# Redesigning a nanobody against peptide-methionine (R)-S-oxide reductase

The target was a bacterial peptide-methionine (R)-S-oxide reductase.

Target sequence: MTPSERSYPTTKSEQEWREQLTPEEYAVLRQAGTERPGTGEYTDTKTEGVYACRACGAELFTSETKFDSHCGWPSFYSPLAGDSVEYLEDRSLPGRPRVEVRCANCGSHLGHVFEGEGYDTPTDQRFCINSIAMTLRPKDA

Starting nanobody sequence: EVQLVESGGGLVQAGESLRLSCAASGSISALSSVGWYRQPPGKQREGVAAIIGGRRIKYAESVKGRFAISKANAKNTVYLQMNSLRPEDTAVYYCKVSEGMMPYWGQGTQVTVSS

This is the structural model for those sequences.
């Protein structure tokens, strides 16, 4: 009974989110959809900056932890801070549990995190994040 | 559920070729991302080649022009053609399929290139 007990610093009705977000953004951020691989604006971006939640603007990841996992979605080996994201068990695939990653500020769906894949990164974690769930704030903009 | 089995590894001399195969036991969507990764002795896993979303092909710089990835959808099989092999290509080679954000990894096949 833990998901119904979560509250977020930024809270809006789902109608308010629908009015703020495009249908495609809403489907991912609020309905836990997944972008098609290889289609996202930020999948291959190398621009320095900070990635913020598209729904609420909270800072989530920095370009310094972004790496190319060849998976088709933006990948990070660490969030900006330990409390930038929250983790939920995702048992939607029978026998194949995953860990969902949400924005800690508004609860919007971002993607999933995987561990132990052996990538050459400091944390051996891969935050696999929908590109449409984020807005890049470039360092030089 | 998808299980992946790599084959085609072995011991070869520098300059020779090998072709790796990765057979999937379950159905793979044509839009899934597929790829090959390798783990050299004493190192962590690195990307070698991938077909992302069924369309975009990426290669590690060290293998461009020598290796070619391909996919036979009717056979549920991914291939890696490795030409002009070098001793530094020595590694365990792994196949990976991403169906949605769900990763599936093979057990690996050893490639050893002697000088």
């Amino acid at each position: 009974m833990t998901p119904s007990e979560r509250s977020y610093p930024t809270t809006k009705s789902e109608q308010e989110w629908r009015e703020q977000l495009t249908p495609e953004e809403y489907a991912v951020l609020r309905q836990a959809g997944t972008e098609r691989p290889g289609t996202g604006e930020y999948t291959d971006t190398k621009t320095e900056g900070v990635y913020a939640c598209r729904a609420c603007g909270a800072e989530l990841f920095t370009s310094e932890t972004k790496f190319d996992s060849h998976c088709g979605w933006p990948s990070f080996y660490s969030p900006l801070a330990g409390d930038s994201v929250e983790y939920l068990e995702d048992r939607s695939l029978p026998g194949r549990p995953r860990v969902e990653v949400r924005c800690a500020n508004c609860g919007s769906h971002l993607g999933h995190v995987f561990e132990g894949e052996g990538y050459d990164t400091p944390t051996d974690q891969r935050f696999c994040i929908n590109s449409i769930a984020m807005t890049l704030r470039p360092k030089d903009a | 559920e998808v299980q992946l089995v790599e084959s085609g590894g072995g011991l070869v001399q520098a300059g020779e070729s090998l072709r790796l195969s990765c057979a999937a036991s379950g159905s793979i969507s044509a839009l899934s991302s597929v790829g090959w990764y390798r783990q050299p002795p004493g190192k962590q896993r690195e990307g070698v080649a991938a077909i992302i979303g069924g369309r975009r092909i990426k290669y590690a710089e060290s293998v461009k022009g020598r290796f070619a990835i391909s996919k036979a959808n009717a056979k549920n099989t991914v291939y890696l053609q490795m030409n002009s092999l070098r001793p530094e290509d020595t590694a365990v080679y792994y196949c990976k399929v991403s169906e949605g954000m769900m990763p599936y990894w093979g057990q690996g096949t050893q490639v050893t290139v002697s000088s």

All structures and shifts in binding described here were predicted by computer, and none was measured.

## Design 1: A50L and P103H

The binder bearing A50L and P103H was predicted to fall far short of the reference, the starting nanobody. Originally, A50 in CDR2 rested against target H70, and P103 in CDR3 against target F114. The variant could not be placed confidently on the target. Leucine may have crowded its site, or losing proline may have loosened CDR3, but the pairing hid which mattered. Neither change was kept.

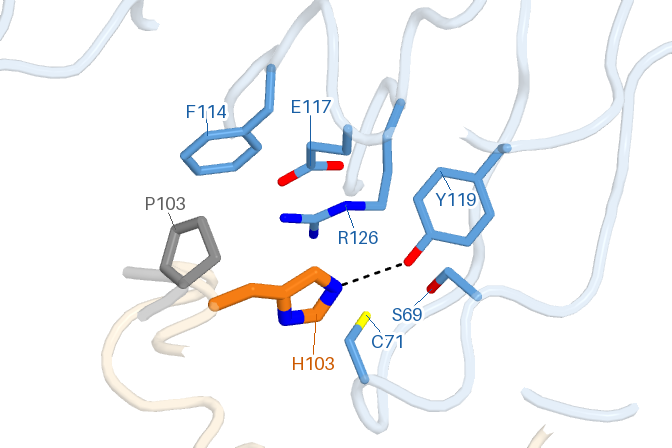
P103H near target F114, E117, Y119 and R126, with the old side chain gray, the new one orange and target residues blue. These views use one predicted model apiece and draw its polar contacts as dashes; a bond that most other predictions lack is treated as absent in the text.

## Design 2: I52T

If I had to sum up the prediction for I52T in a word, it would be worse. In CDR2, I52 had packed against target H70, whereas threonine only grazed target G38, H70 and G72. The shorter side chain probably gave up packing without bringing its hydroxyl within reach of a partner. Isoleucine stayed.

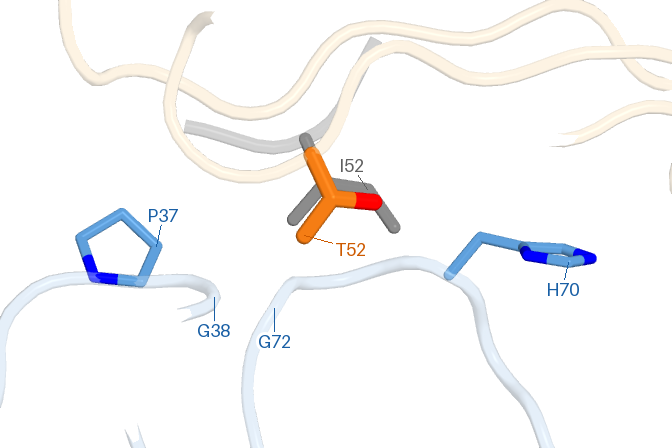
I52T beside target P37, G38, H70 and G72.

## Design 3: Y104F

After Y104F, the modelled interface was plausibly as stable as before. Both tyrosine and phenylalanine at this CDR3 position lay against target R96, suggesting that the ring supplied the contact and the hydroxyl added little. The reference was unchanged.

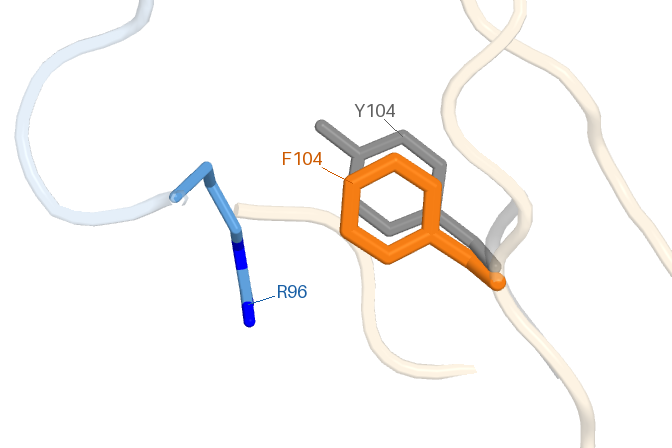
Y104F beside target R96.

## Design 4: G53M

The binder bearing G53M underperformed the reference by a wide predicted margin and was set aside. G53 in CDR2 had only brushed target P37, and methionine left no reliable binding arrangement. Glycine fits tight spaces and permits unusual backbone angles, so it may have mattered despite making so little contact.

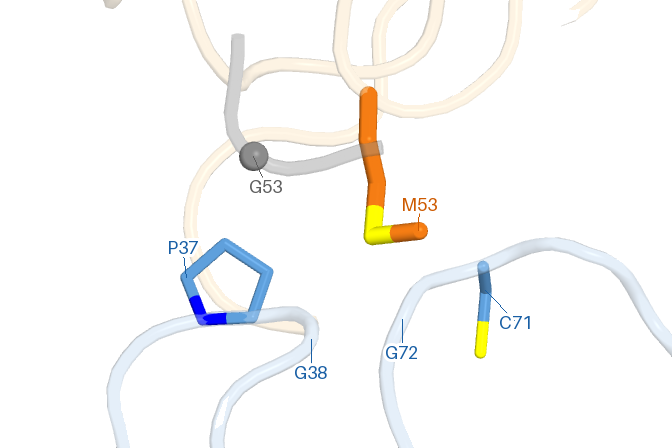
G53M near target P37, G38, C71 and G72.

## Design 5: A50V

In a word, the computed verdict on A50V was worse. Valine packed against target H70, as alanine had. Elsewhere, binder M101 gained contact with target F114, while binder R55 came close to the similarly positive target R36. The branched side chain may have nudged CDR2 into a less comfortable fit, and alanine was retained.

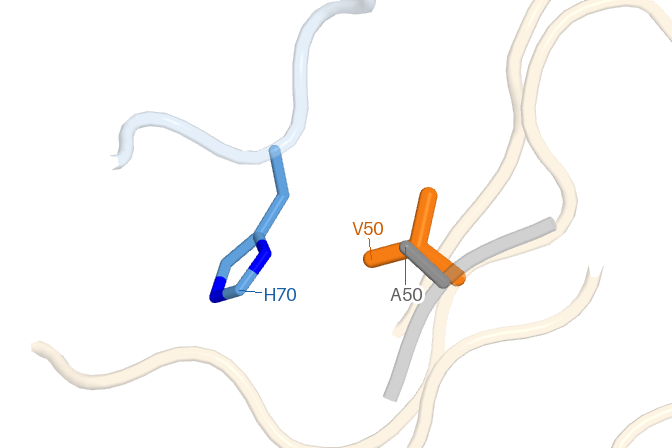
A50V beside target H70.

## Design 6: L31Y and Y104R

With L31Y and Y104R, the interface was predicted to be much less stable. L31 in CDR1 had skimmed target R36 and P37, but tyrosine found no lasting contact. In CDR3, arginine replaced the ring lying on target R96 with a like charge.

Binder S32, I52 and K58 gained packing, but framework residue W105 lost its hydrogen bond to target E117 and its packing on target E117 and Y119. Repulsion and this lost anchor could explain the decline, although neither change was tested alone. Both were dropped.

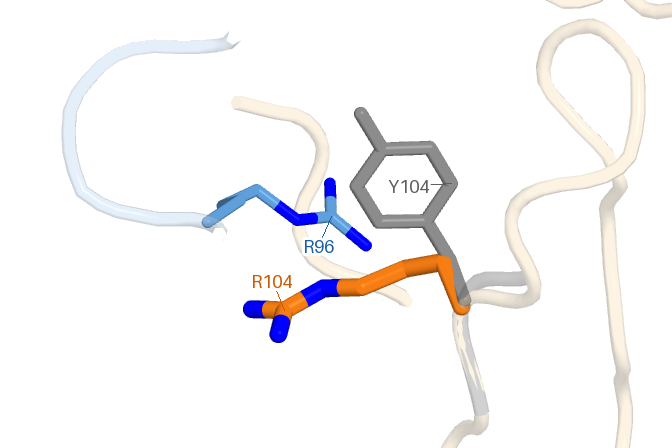
Y104R beside target R96.

## Design 7: P103E

The binder bearing P103E was predicted to underperform the reference. Proline had rested on target F114. Glutamate instead made a salt bridge with target R126 and a hydrogen bond to target Y119, but sat near the negative target E117.

Although other CDR3 contacts appeared, binder R45 lost its backbone hydrogen bond with target G118, and binder W105 its bond to target E117. These framework losses and the repulsion may have outweighed the attractive new pairing. Proline stayed.

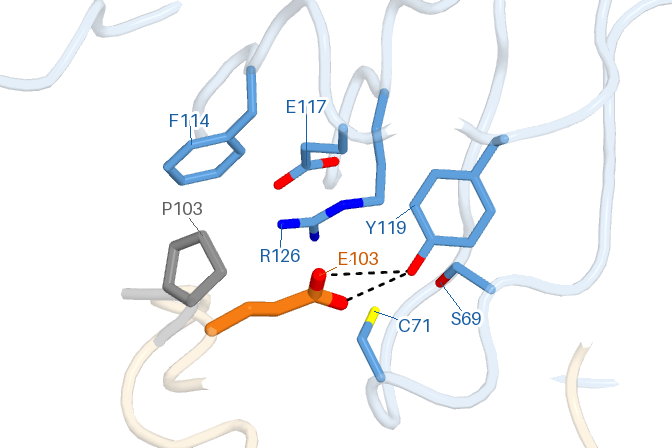
P103E among target F114, E117, Y119 and R126.

## Design 8: R56H

My one-word summary of the prediction for R56H would be neutral. R56 in CDR2 had formed a salt bridge with target D44 and a hydrogen bond to the backbone of target G38, while histidine held no consistent contact. Those bonds may have been worth little, as is common where water competes for polar groups. The reference kept arginine.

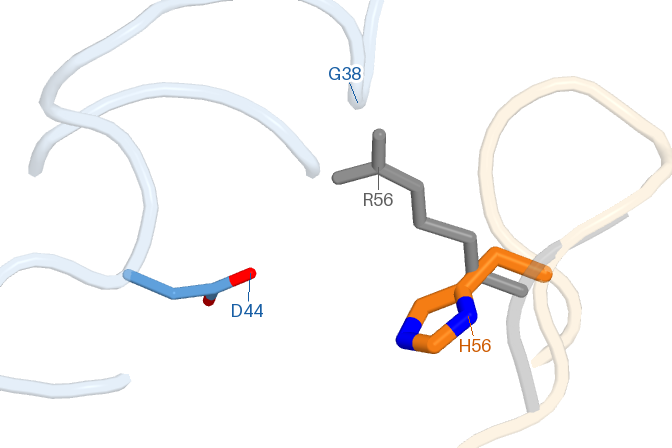
R56H near target G38 and D44.

## Design 9: G100W

The computed interface after G100W was about as stable as before. G100 in CDR3 had scarcely reached target W73. Tryptophan packed against target T34, R36 and P37, and its backbone hydrogen-bonded to target R98. The contacts did not explain why this brought no gain, and the change was not carried forward.

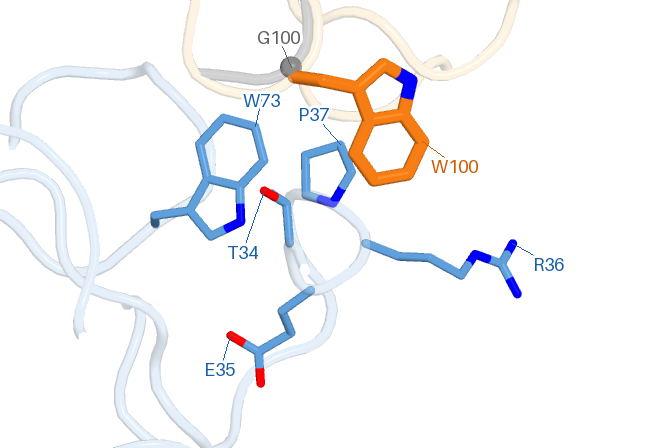
G100W near target T34, R36, P37 and W73.

## Design 10: M101E and Y104L

The binder bearing M101E and Y104L fared far worse than the reference in the prediction, with no dependable placement on the target. M101 in CDR3 had nestled among target T34, W73, G111, C128 and N130, while binder Y104 lay on target R96. Burying a carboxylate in methionine's place would probably be costly, though the lost ring could also have contributed. Both changes were discarded.

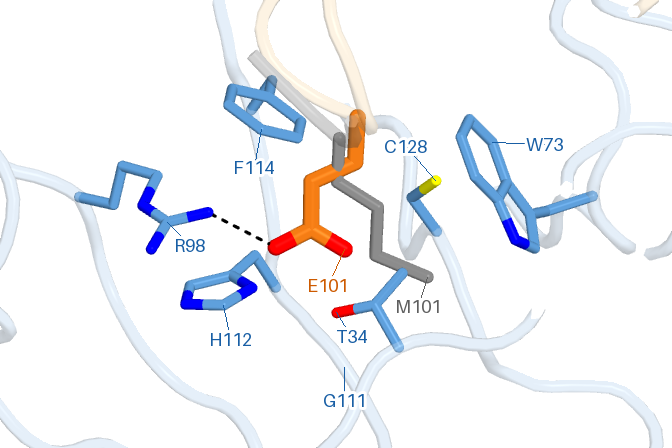
M101E among target T34, W73, G111, F114 and C128.

## Design 11: S33K

Put briefly, the predicted result of S33K was much worse. S33 in CDR1 had hydrogen-bonded to the backbone of target C71, and the lysine variant yielded no trustworthy complex. A long, positive side chain may not have fitted so close to the target backbone. Serine remained.

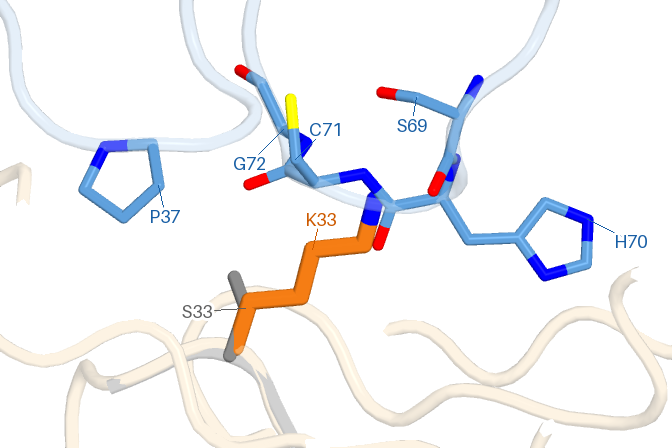
S33K laid onto the earlier design's pose, near target P37, H70, C71 and G72.

## Design 12: S33N and M101F

After S33N and M101F, the interface was expected to be far less stable. Binder S33 had bonded to the backbone of target C71, and binder M101 had filled the pocket around target W73 and C128. The new complex was too uncertain for its contacts to be read. A rigid ring might fit that pocket less well than flexible methionine, but asparagine's share was unknown. Neither was kept.

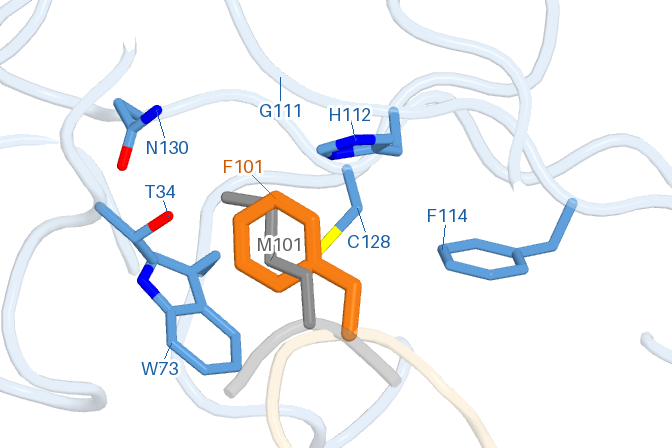
M101F among target T34, W73, F114, C128 and N130.

## Design 13: G53K

The binder bearing G53K was predicted to trail far behind the reference. Glycine's light touch on target P37 gave way to a complex with no well-defined arrangement. Since neutral methionine had done likewise, limited room or backbone geometry seemed a likelier cause than charge alone. Glycine stayed.

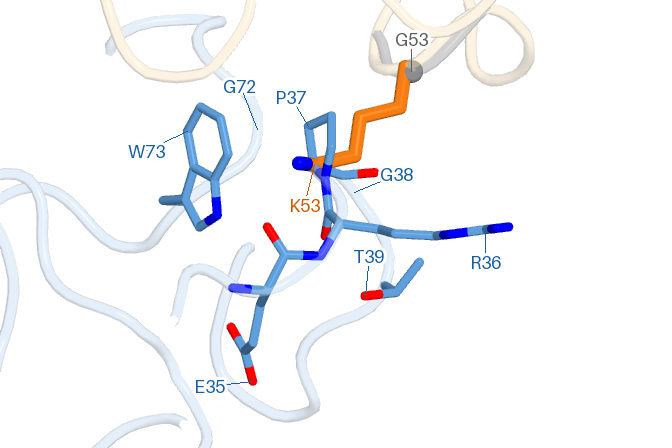
G53K laid onto the earlier design's pose, near target R36, P37, G38 and W73.

## Design 14: I52Q

If I had to sum up the prediction for I52Q, it would be far better. Isoleucine had simply packed against target H70. Glutamine hydrogen-bonded to that residue's backbone and settled against target G38 and G72. Binder R56 also gained packing on target G38, while binder A50 lost its packing on target H70.

Glutamine carries its polar group farther out than threonine does, which probably let it reach the backbone of this target loop. This design became the reference.

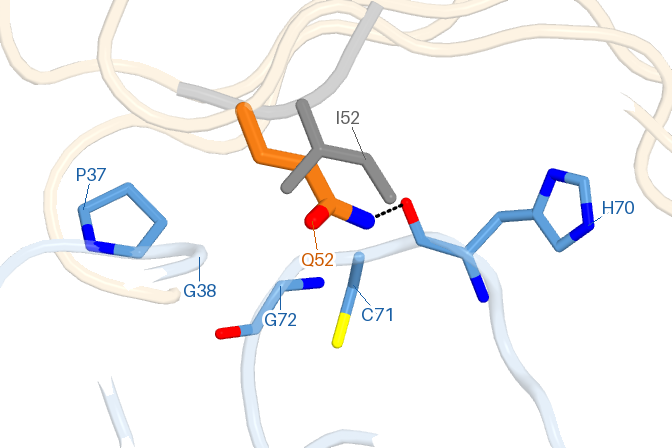
I52Q beside target G38, H70, C71 and G72.

## Design 15: L31Q and S33D

With L31Q and S33D added to I52Q, the modelled interface was plausibly more stable. In the reference, binder L31 packed against target R36, and glutamine did the same. Binder S33 had touched target P37 and bonded to the backbone of target C71. Aspartate kept the P37 contact, added packing on target C71 and W73, and bonded to the backbone of target G72 instead.

Binder Q52 exchanged its packing on target G38 for a hydrogen bond to the backbone of target C71, and the backbone of binder M101 bonded to target R98. Aspartate readily accepts hydrogen bonds from backbone amides, which may have suited this loop, but the credit belonged to the pair. Both changes joined the reference.

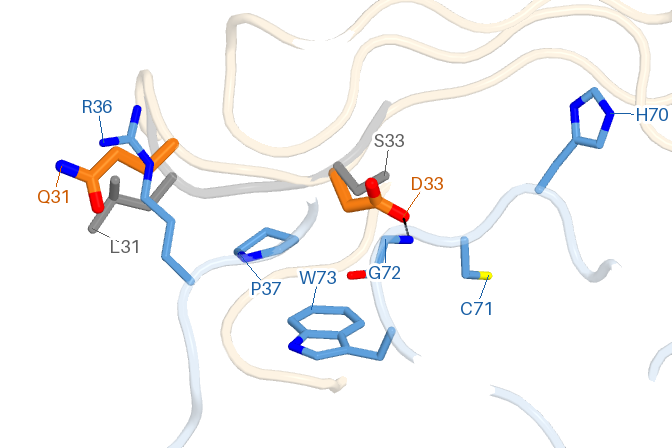
S33D and L31Q near target R36, P37, C71, G72 and W73.

## Design 16: Y59D

The binder bearing Y59D was predicted to greatly underperform the new reference. Y59 in CDR2 had made only glancing contact with target H70, yet the aspartate variant could not be positioned reliably. So faint a contact did not explain the loss; perhaps the ring supported the nanobody's own structure. Tyrosine was retained.

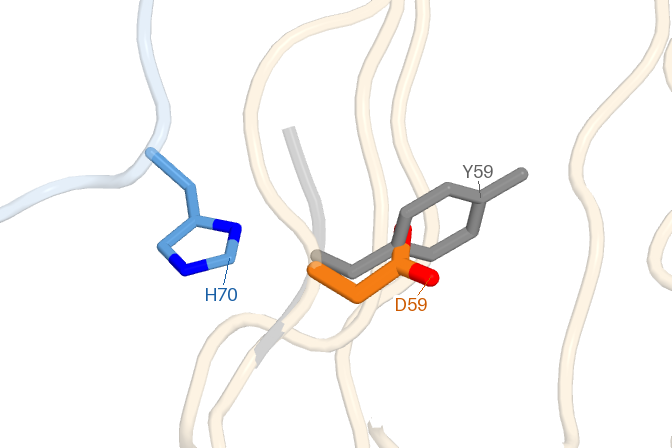
Y59D laid onto the earlier design's pose, near target H70.

## Design 17: D33G and R56G

In short, the computed outcome of D33G with R56G was far worse, and no convincing complex emerged. The glycines removed binder D33's side chain from target P37, C71, G72 and W73, and binder R56's salt bridge to target D44. The earlier tolerance of R56H pointed toward position 33, though glycine at 56 could also have loosened CDR2. The reference stood.

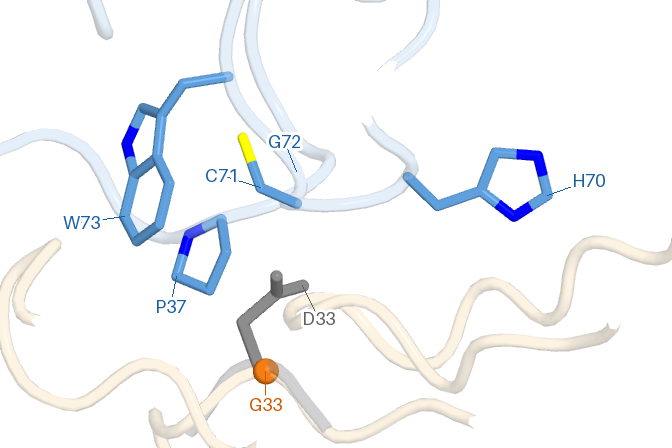
D33G near target P37, C71, G72 and W73.

## Design 18: Y59K and P103I

After Y59K and P103I, the predicted interface was much less stable, and its geometry was unresolved. Binder Y59 had just brushed target H70, while binder P103 had packed on target F114 and bonded through its backbone to target R96. Either replacement could have disturbed the shape of its loop, and neither was adopted.

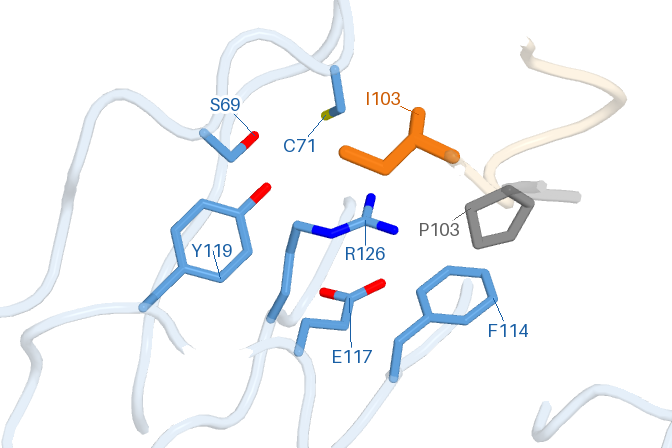
P103I near target F114, E117, Y119 and R126.

## The final design: L31Q, S33D and I52Q

Design 15 was the best overall and was predicted to bind far better than the starting nanobody, with a confidently modelled interface.

Final sequence: EVQLVESGGGLVQAGESLRLSCAASGSISAQSDVGWYRQPPGKQREGVAAIQGGRRIKYAESVKGRFAISKANAKNTVYLQMNSLRPEDTAVYYCKVSEGMMPYWGQGTQVTVSS

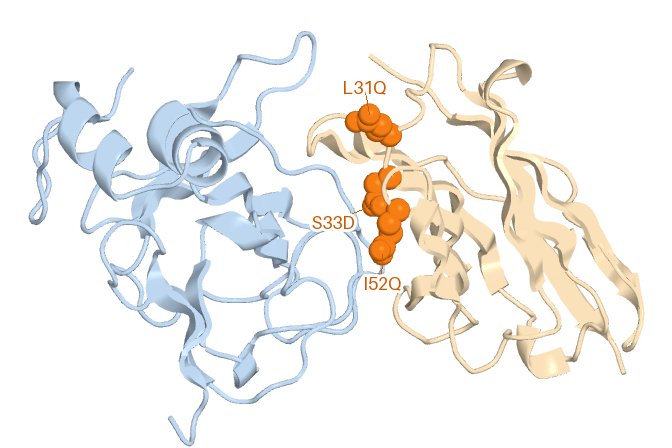
The whole final complex, with the target pale blue, the binder pale orange and the L31Q, S33D and I52Q side chains as orange spheres.

## What this target wants from a binder

The predictions favored polar side chains able to reach the backbone of the target loop from H70 to G72. Glutamine at binder position 52 was the clearest case. Aspartate at 33 engaged the same loop, although its benefit was seen only together with glutamine at 31.

In CDR3, the favored binder kept flexible, nonpolar M101 against target W73 and C128, M102 against target L93, R96 and R98, and P103 on target F114. Either tyrosine or phenylalanine served at 104. Framework residues Y37, Q44, R45 and W105 held the target stretch from E117 to D120, and binder K58 paired with target D44 and D68. These framework residues, K58 and M102 were never varied, so their importance was inferred from contacts.

The predictions disfavored more bulk at binder position 50, long side chains at 53, lysine at 33, threonine at 52, aspartate at 59 and every design that replaced P103. Replacing M101 or removing the ring at 104 also fared poorly, though only in paired changes. Positions 56 and 100 tolerated the changes tried, without gain. Extra contacts alone were not enough, and the predictions favored avoiding new clashes of like charge and preserving the framework's hydrogen bonds to the target.